# Antibody Fv substitutions against a Flammeovirgaceae S4 domain protein

The target is an RNA-binding S4 domain-containing protein from Flammeovirgaceae.

Target sequence: MRIDKYLWCVRIFKTRTVATDACKKEEVLLNGNVPKPSQKIATGDIVEVKKDPIWRKFKVVNLIDKRVGASLVNDNVQEITSKEELSKLKDYIDEKRFYLNK

Starting Fv, numbered sequentially along each chain (H: heavy, L: light): VH: EVQLVQSGAEVKKPGASVKVSCKASGYNFTDYFTHWVRQAPGQGLEWIGYIYLAKGRITYARKFQGRVTMTADTSTSTVYMELSSLRSEDTAVYYCARSDEEDDTEFQYWGQGTLVTVSS VL: DVQVTQSPSSLSASVGDRVTITCRSSQSFLLLFISMTMSWYLHKPGKAPQLLIYEISNRASGVPDRFSGSGSGTDFTLTISSLQPEDFATYYCQQHYNGVLTFGQGTKVEIK

In silico complex, binder last:
């Protein structure tokens, strides 16, 4: 299973093209390294994806070859982004809302 | 042609149960989500839950947990929603709706609705 | 539970008006990004609901381009750029969060 297709299948990216482009832009890490879009993945692999302003971290649970709906995503991939990293995202969101509500 | 056809209107007394059917045609219904949504008079839409046979999944909204049961009969391609311990506020039009495995949060196909009236 | 608050509850408008309807989630979509999304439906009495917008901004098949959806974080908007006679109806947002769906309370769009 190609990493770019997998990331689309588990809804991390909206389209195959966006997933492929993210790999080419080095916005995806596979077990700490920048993968080619065609690089194969395995169950238990750790994938990190740049989602500004943070990196989100995922564990591959099941290899799937078709895109699944939102209700089925968590059967196939587990988000393991640290609380510290999510706190940065929360701070960013809170600052943005403060300025927009002024 | 994808079609969802529901059973006819029902009148029930408080404390009774009602079982609404939704017959699917034009597709293999075990490969799709079947949702139930209701609307009480003067109220908004309310999601009840879904059944998805391909992965053996049934999910009920918290409000209905303990009172709703969803079942299916594969030989007739029919999904059932049973609501027990009926109260007057359960008076509503009940809809079944389909979503697929890829887009399980969008309902493009709906049944015609079944009016359930709960009155003394 | 994640809640959805839709506003306004009702509005009066004329044919040709631009109409904006807002839904606010109690939980930021950015924090739960792959398990959360927003859709919009139109509902007329005696008819089944009709899907207008799915996944925040995608028009469903057959939906005219005067309908658009946008939003991020907690705030989501349905816009009708030029209201038509057939658009007088009640509109609902629908949030999906981790397998659970929640409809907004609805916005009734009436003829002025």
């Amino acid at each position: 299973m190609r990493i770019d297709k997998y990331l689309w299948c588990v809804r991390i990216f909206k389209t195959r093209t966006v997933a492929t482009d993210a790999c080419k832009k080095e916005e995806v890490l596979l077990n700490g390294n920048v993968p080619k879009p065609s690089q194969k993945i395995a169950t238990g692999d750790i994938v990190e994806v740049k989602k500004d302003p943070i990196w989100r971290k995922f564990k591959v649970v099941n290899l799937i070859d078709k895109r699944v709906g939102a209700s089925l995503v968590n059967d196939n991939v587990q988000e393991i982004t640290s609380k510290e990293e999510l706190s940065k995202l929360k701070d960013y969101i809170d600052e943005k809302r403060f300025y927009l509500n002024k | 042609e994808v079609q969802l056809v529901q059973s006819g209107a029902e009148v029930k007394k408080p404390g009774a149960s009602v079982k609404v059917s939704c017959k699917a045609s034009g597709y293999n219904f075990t490969d799709y989500f079947t949702h139930w949504v209701r609307q009480a008079p003067g109220q908004g839409l309310e999601w009840i839950g879904y059944i998805y046979l391909a992965k053996g999944r049934i999910t009920y909204a918290r409000k209905f947990q303990g009172r709703v049961t969803m079942t299916a009969d594969t030989s007739t391609s029919t999904v059932y929603m049973e609501l027990s311990s009926l109260r007057s506020e359960d008076t509503a039009v009940y809809y079944c709706a389909r979503s697929d495995e890829e887009d399980d949060t969008e309902f493009q196909y709906w049944g015609q609705g079944t009016l359930v009236t709960v009155s003394s | 539970d994640v809640q959805v608050t839709q506003s306004p509850s009702s509005l009066s408008a004329s044919v040709g008006d631009r109409v904006t309807i807002t839904c606010r989630s109690s939980q930021s979509f950015l924090l739960l990004f792959i398990s959360m999304t927003m859709s919009w439906y139109l509902h007329k009495p005696g008819k089944a609901p009709q899907l207008l917008i799915y996944e925040i901004s995608n028009r469903a098949s057959g939906v005219p381009d005067r309908f658009s959806g946008s939003g991020s974080g907690t705030d989501f908007t349905l816009t009708i750029s030029s209201l038509q006679p057939e658009d007088f109806a009640t509109y609902y947002c629908q949030q999906h969060y981790n397998g659970v769906l929640t409809f907004g309370q609805g916005t009734k769009v009436e003829i002025k």

All structures and changes in binding described here are predictions, not measurements.

## Trial 1: H:p.Asp104Gly

H:Asp104, in CDR-H3, rests against target Gly69 and Ser71, hydrogen-bonding to the Ser71 side chain and the backbone of Ala70 and Ser71. With glycine, computed binding goes down, and the starting design remains the baseline. The variant cannot be placed confidently, but in this setting the aspartate's hydrogen bonds probably help.

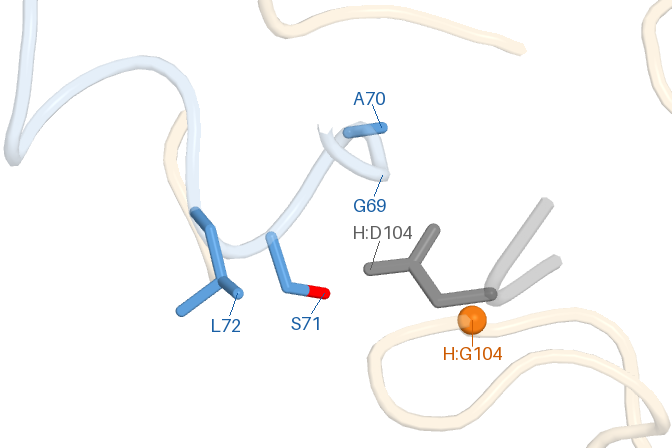
H:p.Asp104Gly beside target Gly69 to Leu72, with the old side chain gray, the new one orange and target residues blue. Throughout, dashed lines are the polar contacts of just the one model drawn; only those that persist from model to model count as bonds in the text.

## Trial 2: L:p.Ser28Met and L:p.Gly99His

L:Ser28 in CDR-L1 grazes target Ile93, and L:Gly99 in CDR-L3 grazes target Ser71. The pair underperforms in silico and is dropped. No reliable pose emerges. Either larger side chain could crowd the interface, and their effects cannot be separated.

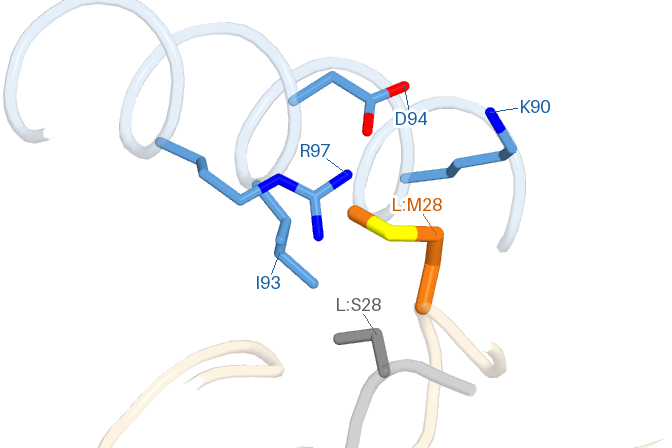
L:p.Ser28Met with target Lys90, Ile93, Asp94 and Arg97.

## Trial 3: H:p.Arg57Tyr

H:Arg57, in CDR-H2, forms a salt bridge with target Asp75, lies against Leu72 and hydrogen-bonds to the Ser71 backbone. Tyrosine is predicted to be damaging, so arginine stays. The new contacts are uncertain, but a neutral ring cannot replace the charge pair, which likely contributes to the loss.

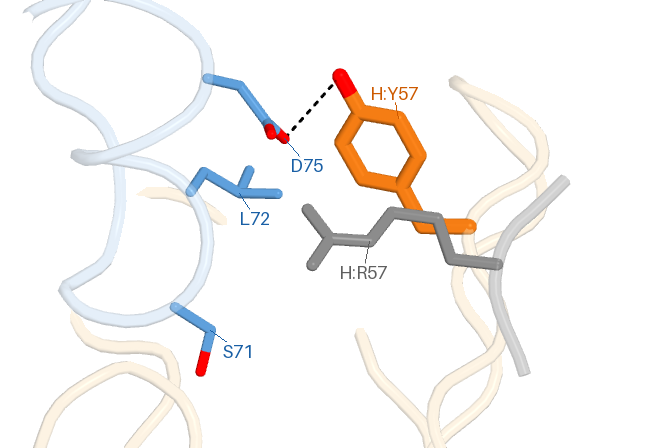
H:p.Arg57Tyr with target Ser71, Leu72 and Asp75.

## Trial 4: H:p.Glu101Asp

In CDR-H3, H:Glu101 pairs with target Lys66, touches Leu72 and shares a backbone-to-backbone hydrogen bond with Gly69. Aspartate comes out behind in the prediction and is not kept. Its pose is unresolved. Since the charge is conserved, the shorter reach is a plausible cause.

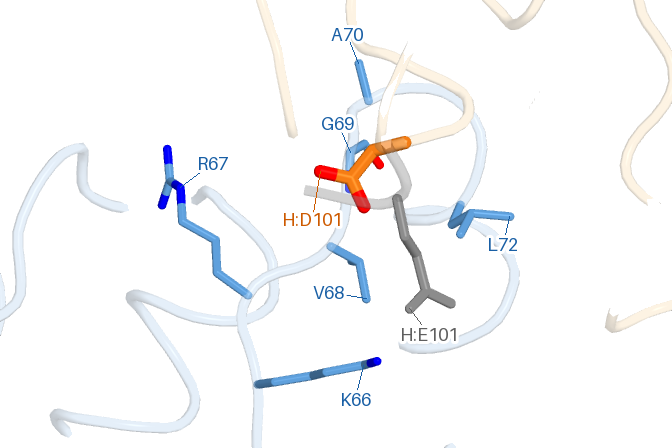
H:p.Glu101Asp overlaid on the baseline pose, with target Lys66, Gly69 and Leu72.

## Trial 5: L:p.Ser28Arg

L:Ser28, in marginal contact with target Ile93, now changes alone. The substitution is expected to reduce affinity, and the baseline stands. There is no dependable model of the complex, though a long side chain may fit poorly here, particularly a positive one near target Lys90.

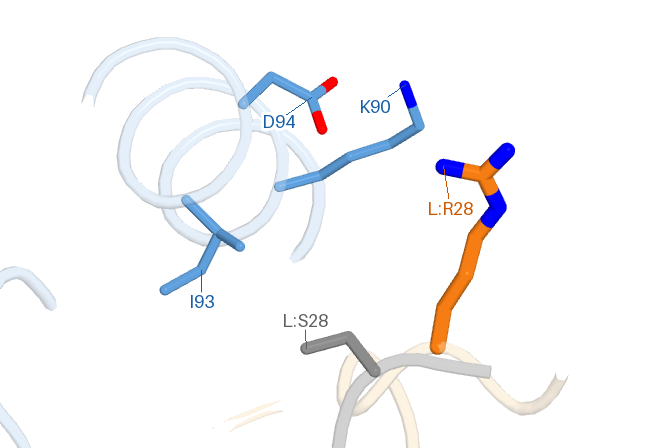
L:p.Ser28Arg with target Lys90, Ile93 and Asp94.

## Trial 6: L:p.Asn58Asp

L:Asn58, in CDR-L2, makes no persistent contact with the target. Computed binding goes up with aspartate, which enters the baseline.

L:Asp58 forms a salt bridge with target Lys14, and the L:Glu55 backbone gains a hydrogen bond to the same lysine. Elsewhere, H:Asp104 gains packing against target Ala70, while H:Arg57 loses it against Leu72 and L:Leu31 against Leu89. The benefit probably comes from adding a complementary charge with almost no change in size.

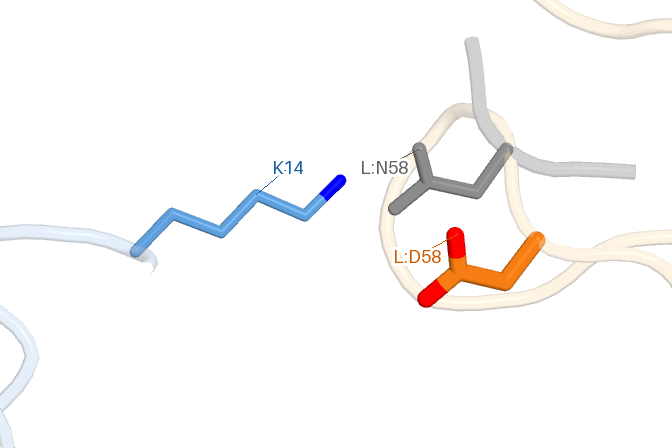
L:p.Asn58Asp with target Lys14.

## Trial 7: L:p.Ser57Trp

The neighboring L:Ser57 also hydrogen-bonds to target Lys14. Tryptophan underperforms the baseline in silico and is set aside. It yields no trustworthy pose, but a bulky indole in place of the hydroxyl would plausibly disrupt the polar contacts around that lysine.

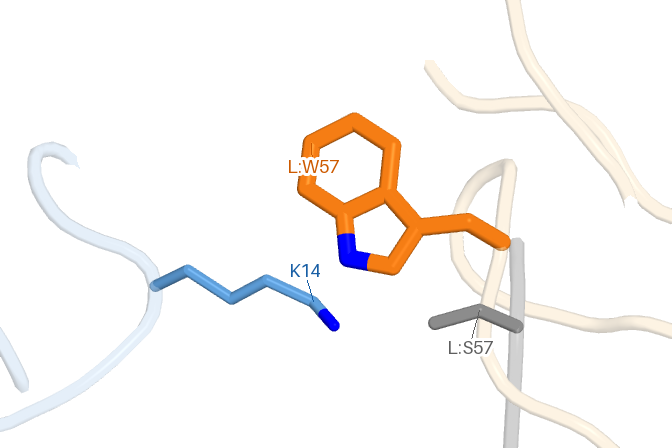
L:p.Ser57Trp with target Lys14.

## Trial 8: L:p.Ile34Glu

L:Ile34, in CDR-L1, nestles against target Arg11, Ile12, Phe58 and Val73. Glutamate is predicted to be damaging and is discarded. Its placement is uncertain. A likely cost is stripping water from a carboxylate in a patch that, despite Arg11, is mostly hydrophobic.

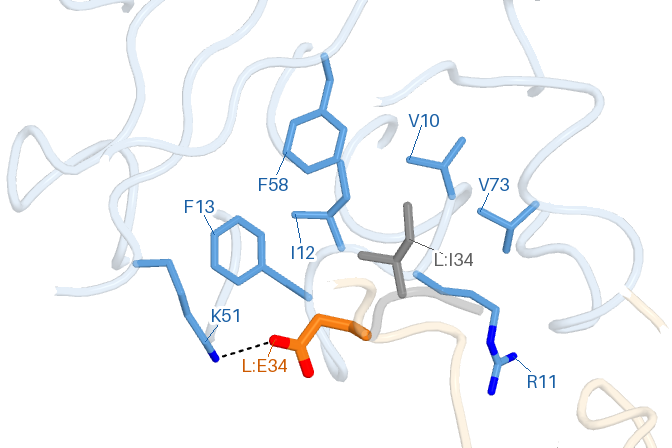
L:p.Ile34Glu with target Arg11, Ile12, Phe58 and Val73.

## Trial 9: H:p.Asp104Phe

H:Asp104 now lies along target Gly69, Ala70 and Ser71, hydrogen-bonding to the latter two. Phenylalanine comes out far behind in the prediction, so aspartate remains. Without a reliable pose the cause is conjecture, but the ring may both forfeit the hydrogen bonds and collide with the target backbone.

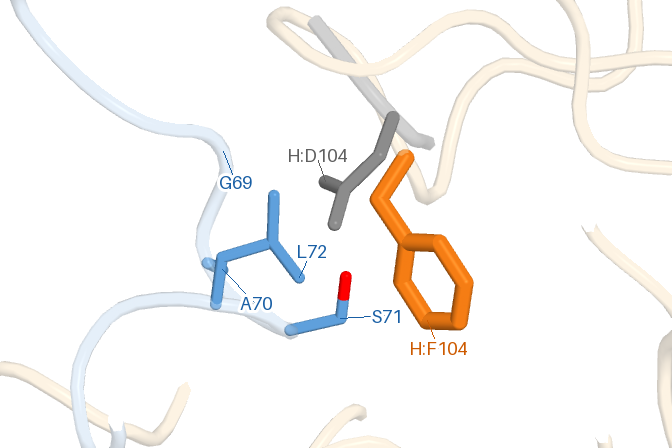
H:p.Asp104Phe with target Gly69 to Leu72.

## Trial 10: L:p.Phe33Ala

L:Phe33, in CDR-L1, leans on target Lys51 and Arg56. Alanine is predicted to be tolerated, with no clear gain, and the baseline is unchanged. The L:Ala33 backbone hydrogen-bonds to target Arg56, and L:Leu31 picks up contacts with target Leu89 and Lys90. Either the ring contributes little or these contacts compensate for it.

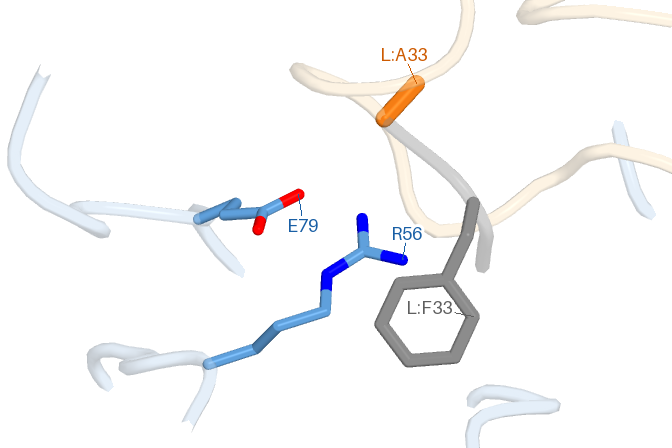
L:p.Phe33Ala with target Arg56 and Glu79, the earlier binder overlaid on the new pose.

## Trial 11: L:p.Ile34Pro and L:p.His96Asn

L:Ile34 contacts target Arg11, Ile12, Phe58 and Val73, while L:His96 in CDR-L3 sits against target Ala70 and Ser71. Together the substitutions are expected to enhance affinity, and both are carried forward.

L:Pro34 keeps the isoleucine's contacts except Val73, and L:Asn96 hydrogen-bonds to Ser71. L:Ser28 settles onto target Ile93, and L:Phe33 gains packing with target Ile12 and a backbone hydrogen bond to Arg56. H:Asp104 loses its packing with target Ala70, as does L:Leu31 with Leu86. Proline may stiffen the loop while keeping it nonpolar, and asparagine may suit the target serine better, but neither can be credited alone.

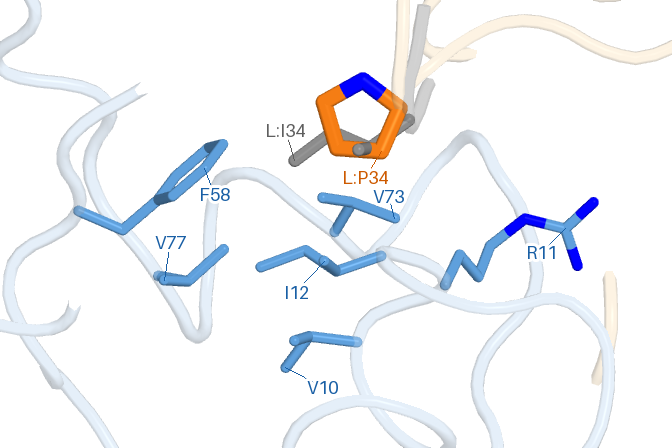
L:p.Ile34Pro with target Arg11, Ile12, Phe58 and Val73.

## Trial 12: L:p.Gly99Tyr

L:Gly99 only brushes target Ser71. Computed binding goes down sharply with tyrosine, and glycine is retained. No convincing pose is found. The position may lack room for a ring or need a backbone shape that favors glycine, and either would fit the histidine-containing pair in trial 2.

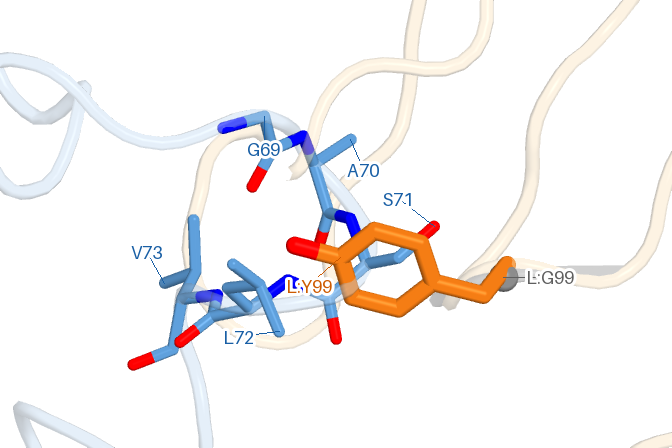
L:p.Gly99Tyr overlaid on the baseline pose, with target Gly69 to Val73.

## Trial 13: L:p.Leu31Val

L:Leu31, in CDR-L1, hydrogen-bonds through its backbone to target Arg56. Valine comes out about level in the prediction and is not adopted. It makes only glancing contact with target Arg56, Leu89 and Ile93, suggesting that neither this hydrogen bond nor leucine's extra length is critical.

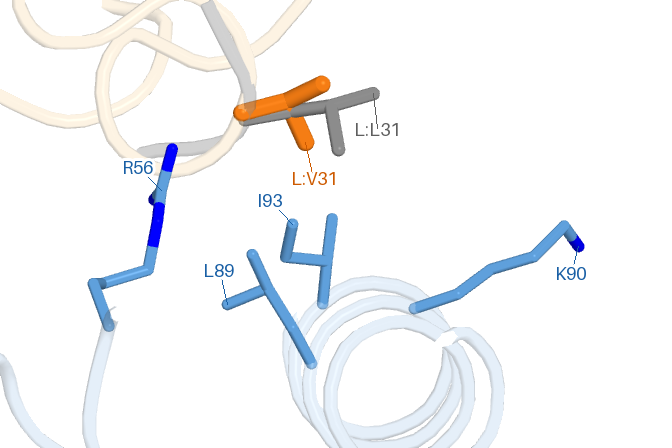
L:p.Leu31Val with target Arg56, Leu89, Lys90 and Ile93.

## Trial 14: H:p.Asp104Gly

In the current baseline, H:Asp104 hydrogen-bonds only to target Ser71, at its backbone and side chain. Glycine leaves computed binding about the same, and aspartate stays.

H:Gly104 has no lasting target contact, and L:Glu55 loses a salt bridge with target Arg67. The same substitution is predicted to be damaging in trial 1. The aspartate may matter less now that its contacts have thinned and L:Asn96 also engages Ser71.

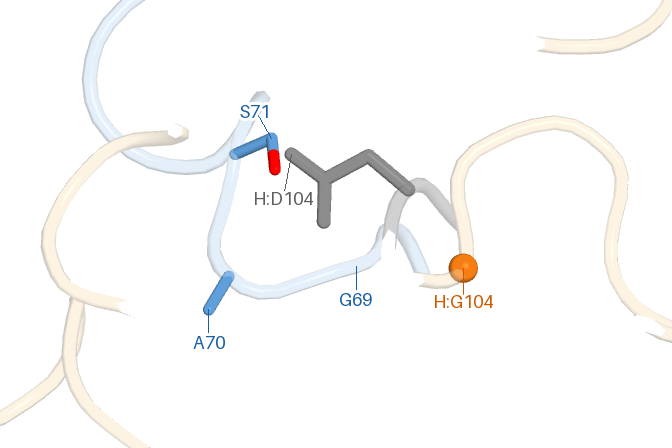
H:p.Asp104Gly with target Gly69, Ala70 and Ser71.

## Trial 15: L:p.Met36Ala

L:Met36, in CDR-L1, just reaches target Ala70. The alanine variant outperforms the baseline in silico and replaces it. L:Ala36 makes no stable target contact. Hydrogen bonds from L:Leu31 to target Arg56 and from L:Ser35 to target Asn74 disappear, along with L:Pro34 packing against target Arg11. The contacts do not explain the gain.

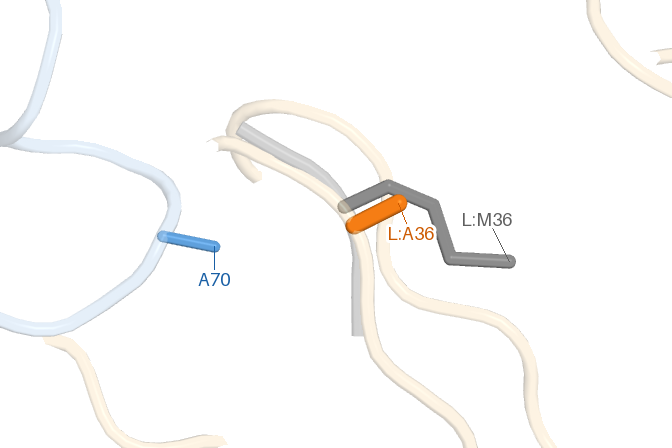
L:p.Met36Ala with target Ala70.

## Trial 16: L:p.Phe33Met

L:Phe33 now touches target Ile12, Lys51, Arg56 and Phe58, and its backbone hydrogen-bonds to Arg56. Methionine is predicted to be tolerated but does not displace the baseline.

It keeps all these contacts except Phe58. L:Leu31 regains its hydrogen bond to target Arg56, and L:Pro34 adds packing with target Arg11 and Val73. An aromatic ring appears unnecessary here.

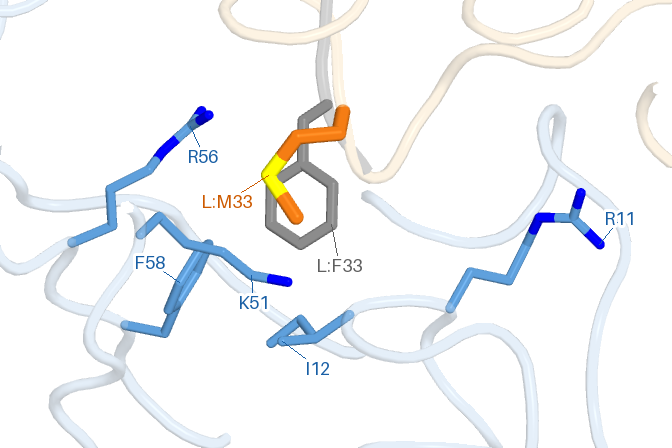
L:p.Phe33Met with target Ile12, Lys51, Arg56 and Phe58.

## Trial 17: L:p.Phe33Leu

L:Phe33 starts from the same contacts with target Ile12, Lys51, Arg56 and Phe58. Leucine performs on a par in silico, so phenylalanine remains.

L:Leu33 keeps only the backbone hydrogen bond to Arg56, while L:Pro34 reaches target Arg11 and Val73 and L:Ser35 bonds again to target Asn74. Alanine, methionine and leucine all make that backbone bond, which may matter more than the side chain.

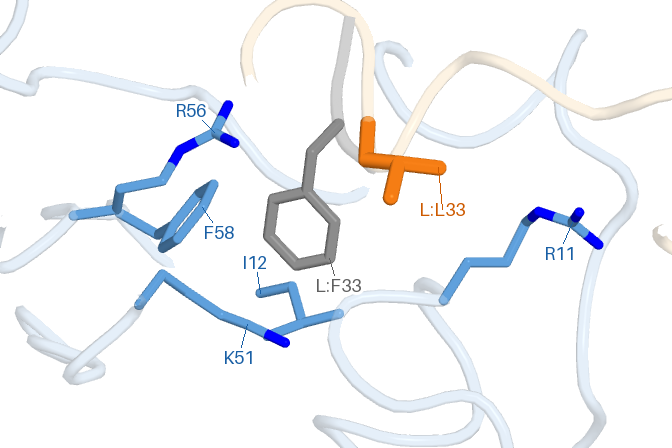
L:p.Phe33Leu with target Ile12, Lys51, Arg56 and Phe58.

## Trial 18: H:p.Ser99Leu

H:Ser99, in CDR-H3, has no consistent contact with the target. Leucine is predicted to be advantageous and is kept.

It makes no steady contact either, but H:Lys55 now meets target Asp75, H:Asp103 meets target Trp8, and L:Ser35 recovers its hydrogen bond to target Asn74. The effect is probably indirect, perhaps through packing within the Fv that repositions its loops.

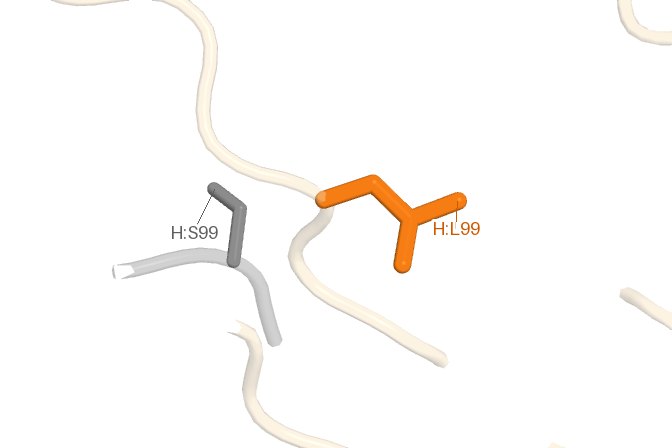
H:p.Ser99Leu, with no target residue near enough to draw.

## The resulting design

The best design combines L:p.Asn58Asp, L:p.Ile34Pro, L:p.His96Asn, L:p.Met36Ala and H:p.Ser99Leu. It comes out far ahead of the starting Fv in the prediction, and its interface is modelled with confidence.

Sequence: VH: EVQLVQSGAEVKKPGASVKVSCKASGYNFTDYFTHWVRQAPGQGLEWIGYIYLAKGRITYARKFQGRVTMTADTSTSTVYMELSSLRSEDTAVYYCARLDEEDDTEFQYWGQGTLVTVSS VL: DVQVTQSPSSLSASVGDRVTITCRSSQSFLLLFPSATMSWYLHKPGKAPQLLIYEISDRASGVPDRFSGSGSGTDFTLTISSLQPEDFATYYCQQNYNGVLTFGQGTKVEIK

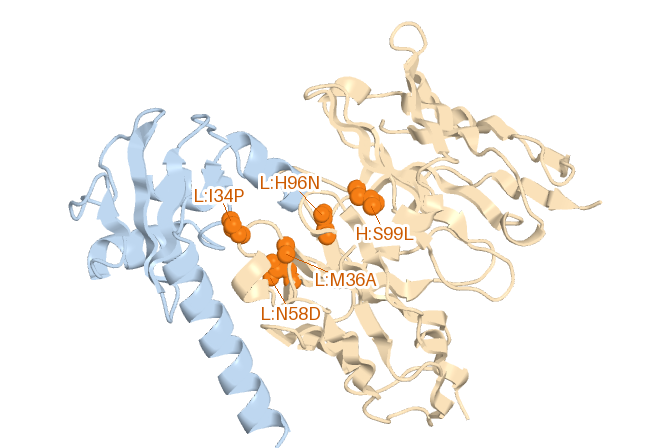
The whole complex, with the target pale blue, the binder pale orange and side chains that differ from the start as orange spheres.

## What the predictions favor against this target

The predictions favor complementary charges. In CDR-L2, acidic L:Glu55 faces target Arg11 and Arg67, while L:Asp58 and the small, polar L:Ser57 engage target Lys14. Target Asp75 is matched by H:Arg57, where arginine is preferred to tyrosine.

The hydrophobic patch at target Ile12 and Phe58 favors a nonpolar residue such as L:Pro34 or L:Ile34 over glutamate. Nearby, L:Leu30 and L:Leu31 cover target Ile93, and the CDR-L1 backbone holds target Arg56. L:Leu31 and L:Phe33 tolerate the nonpolar replacements tried.

Around target Ser71, the models favor compact hydrogen-bonding partners, namely L:Asn96 and the L:Gly99 backbone, while aromatic H:Phe33 and H:Tyr52 cover adjacent target Leu72. Away from direct contact, they favor small L:Ala36 and hydrophobic H:Leu99.

The predictions argue most strongly against aromatic replacements for L:Gly99 and H:Asp104. They also disfavor tryptophan for L:Ser57, arginine for L:Ser28 and shortening H:Glu101. The last two results come from the starting design, and H:Asp104 shows that a substitution's predicted cost can change as the surrounding interface does.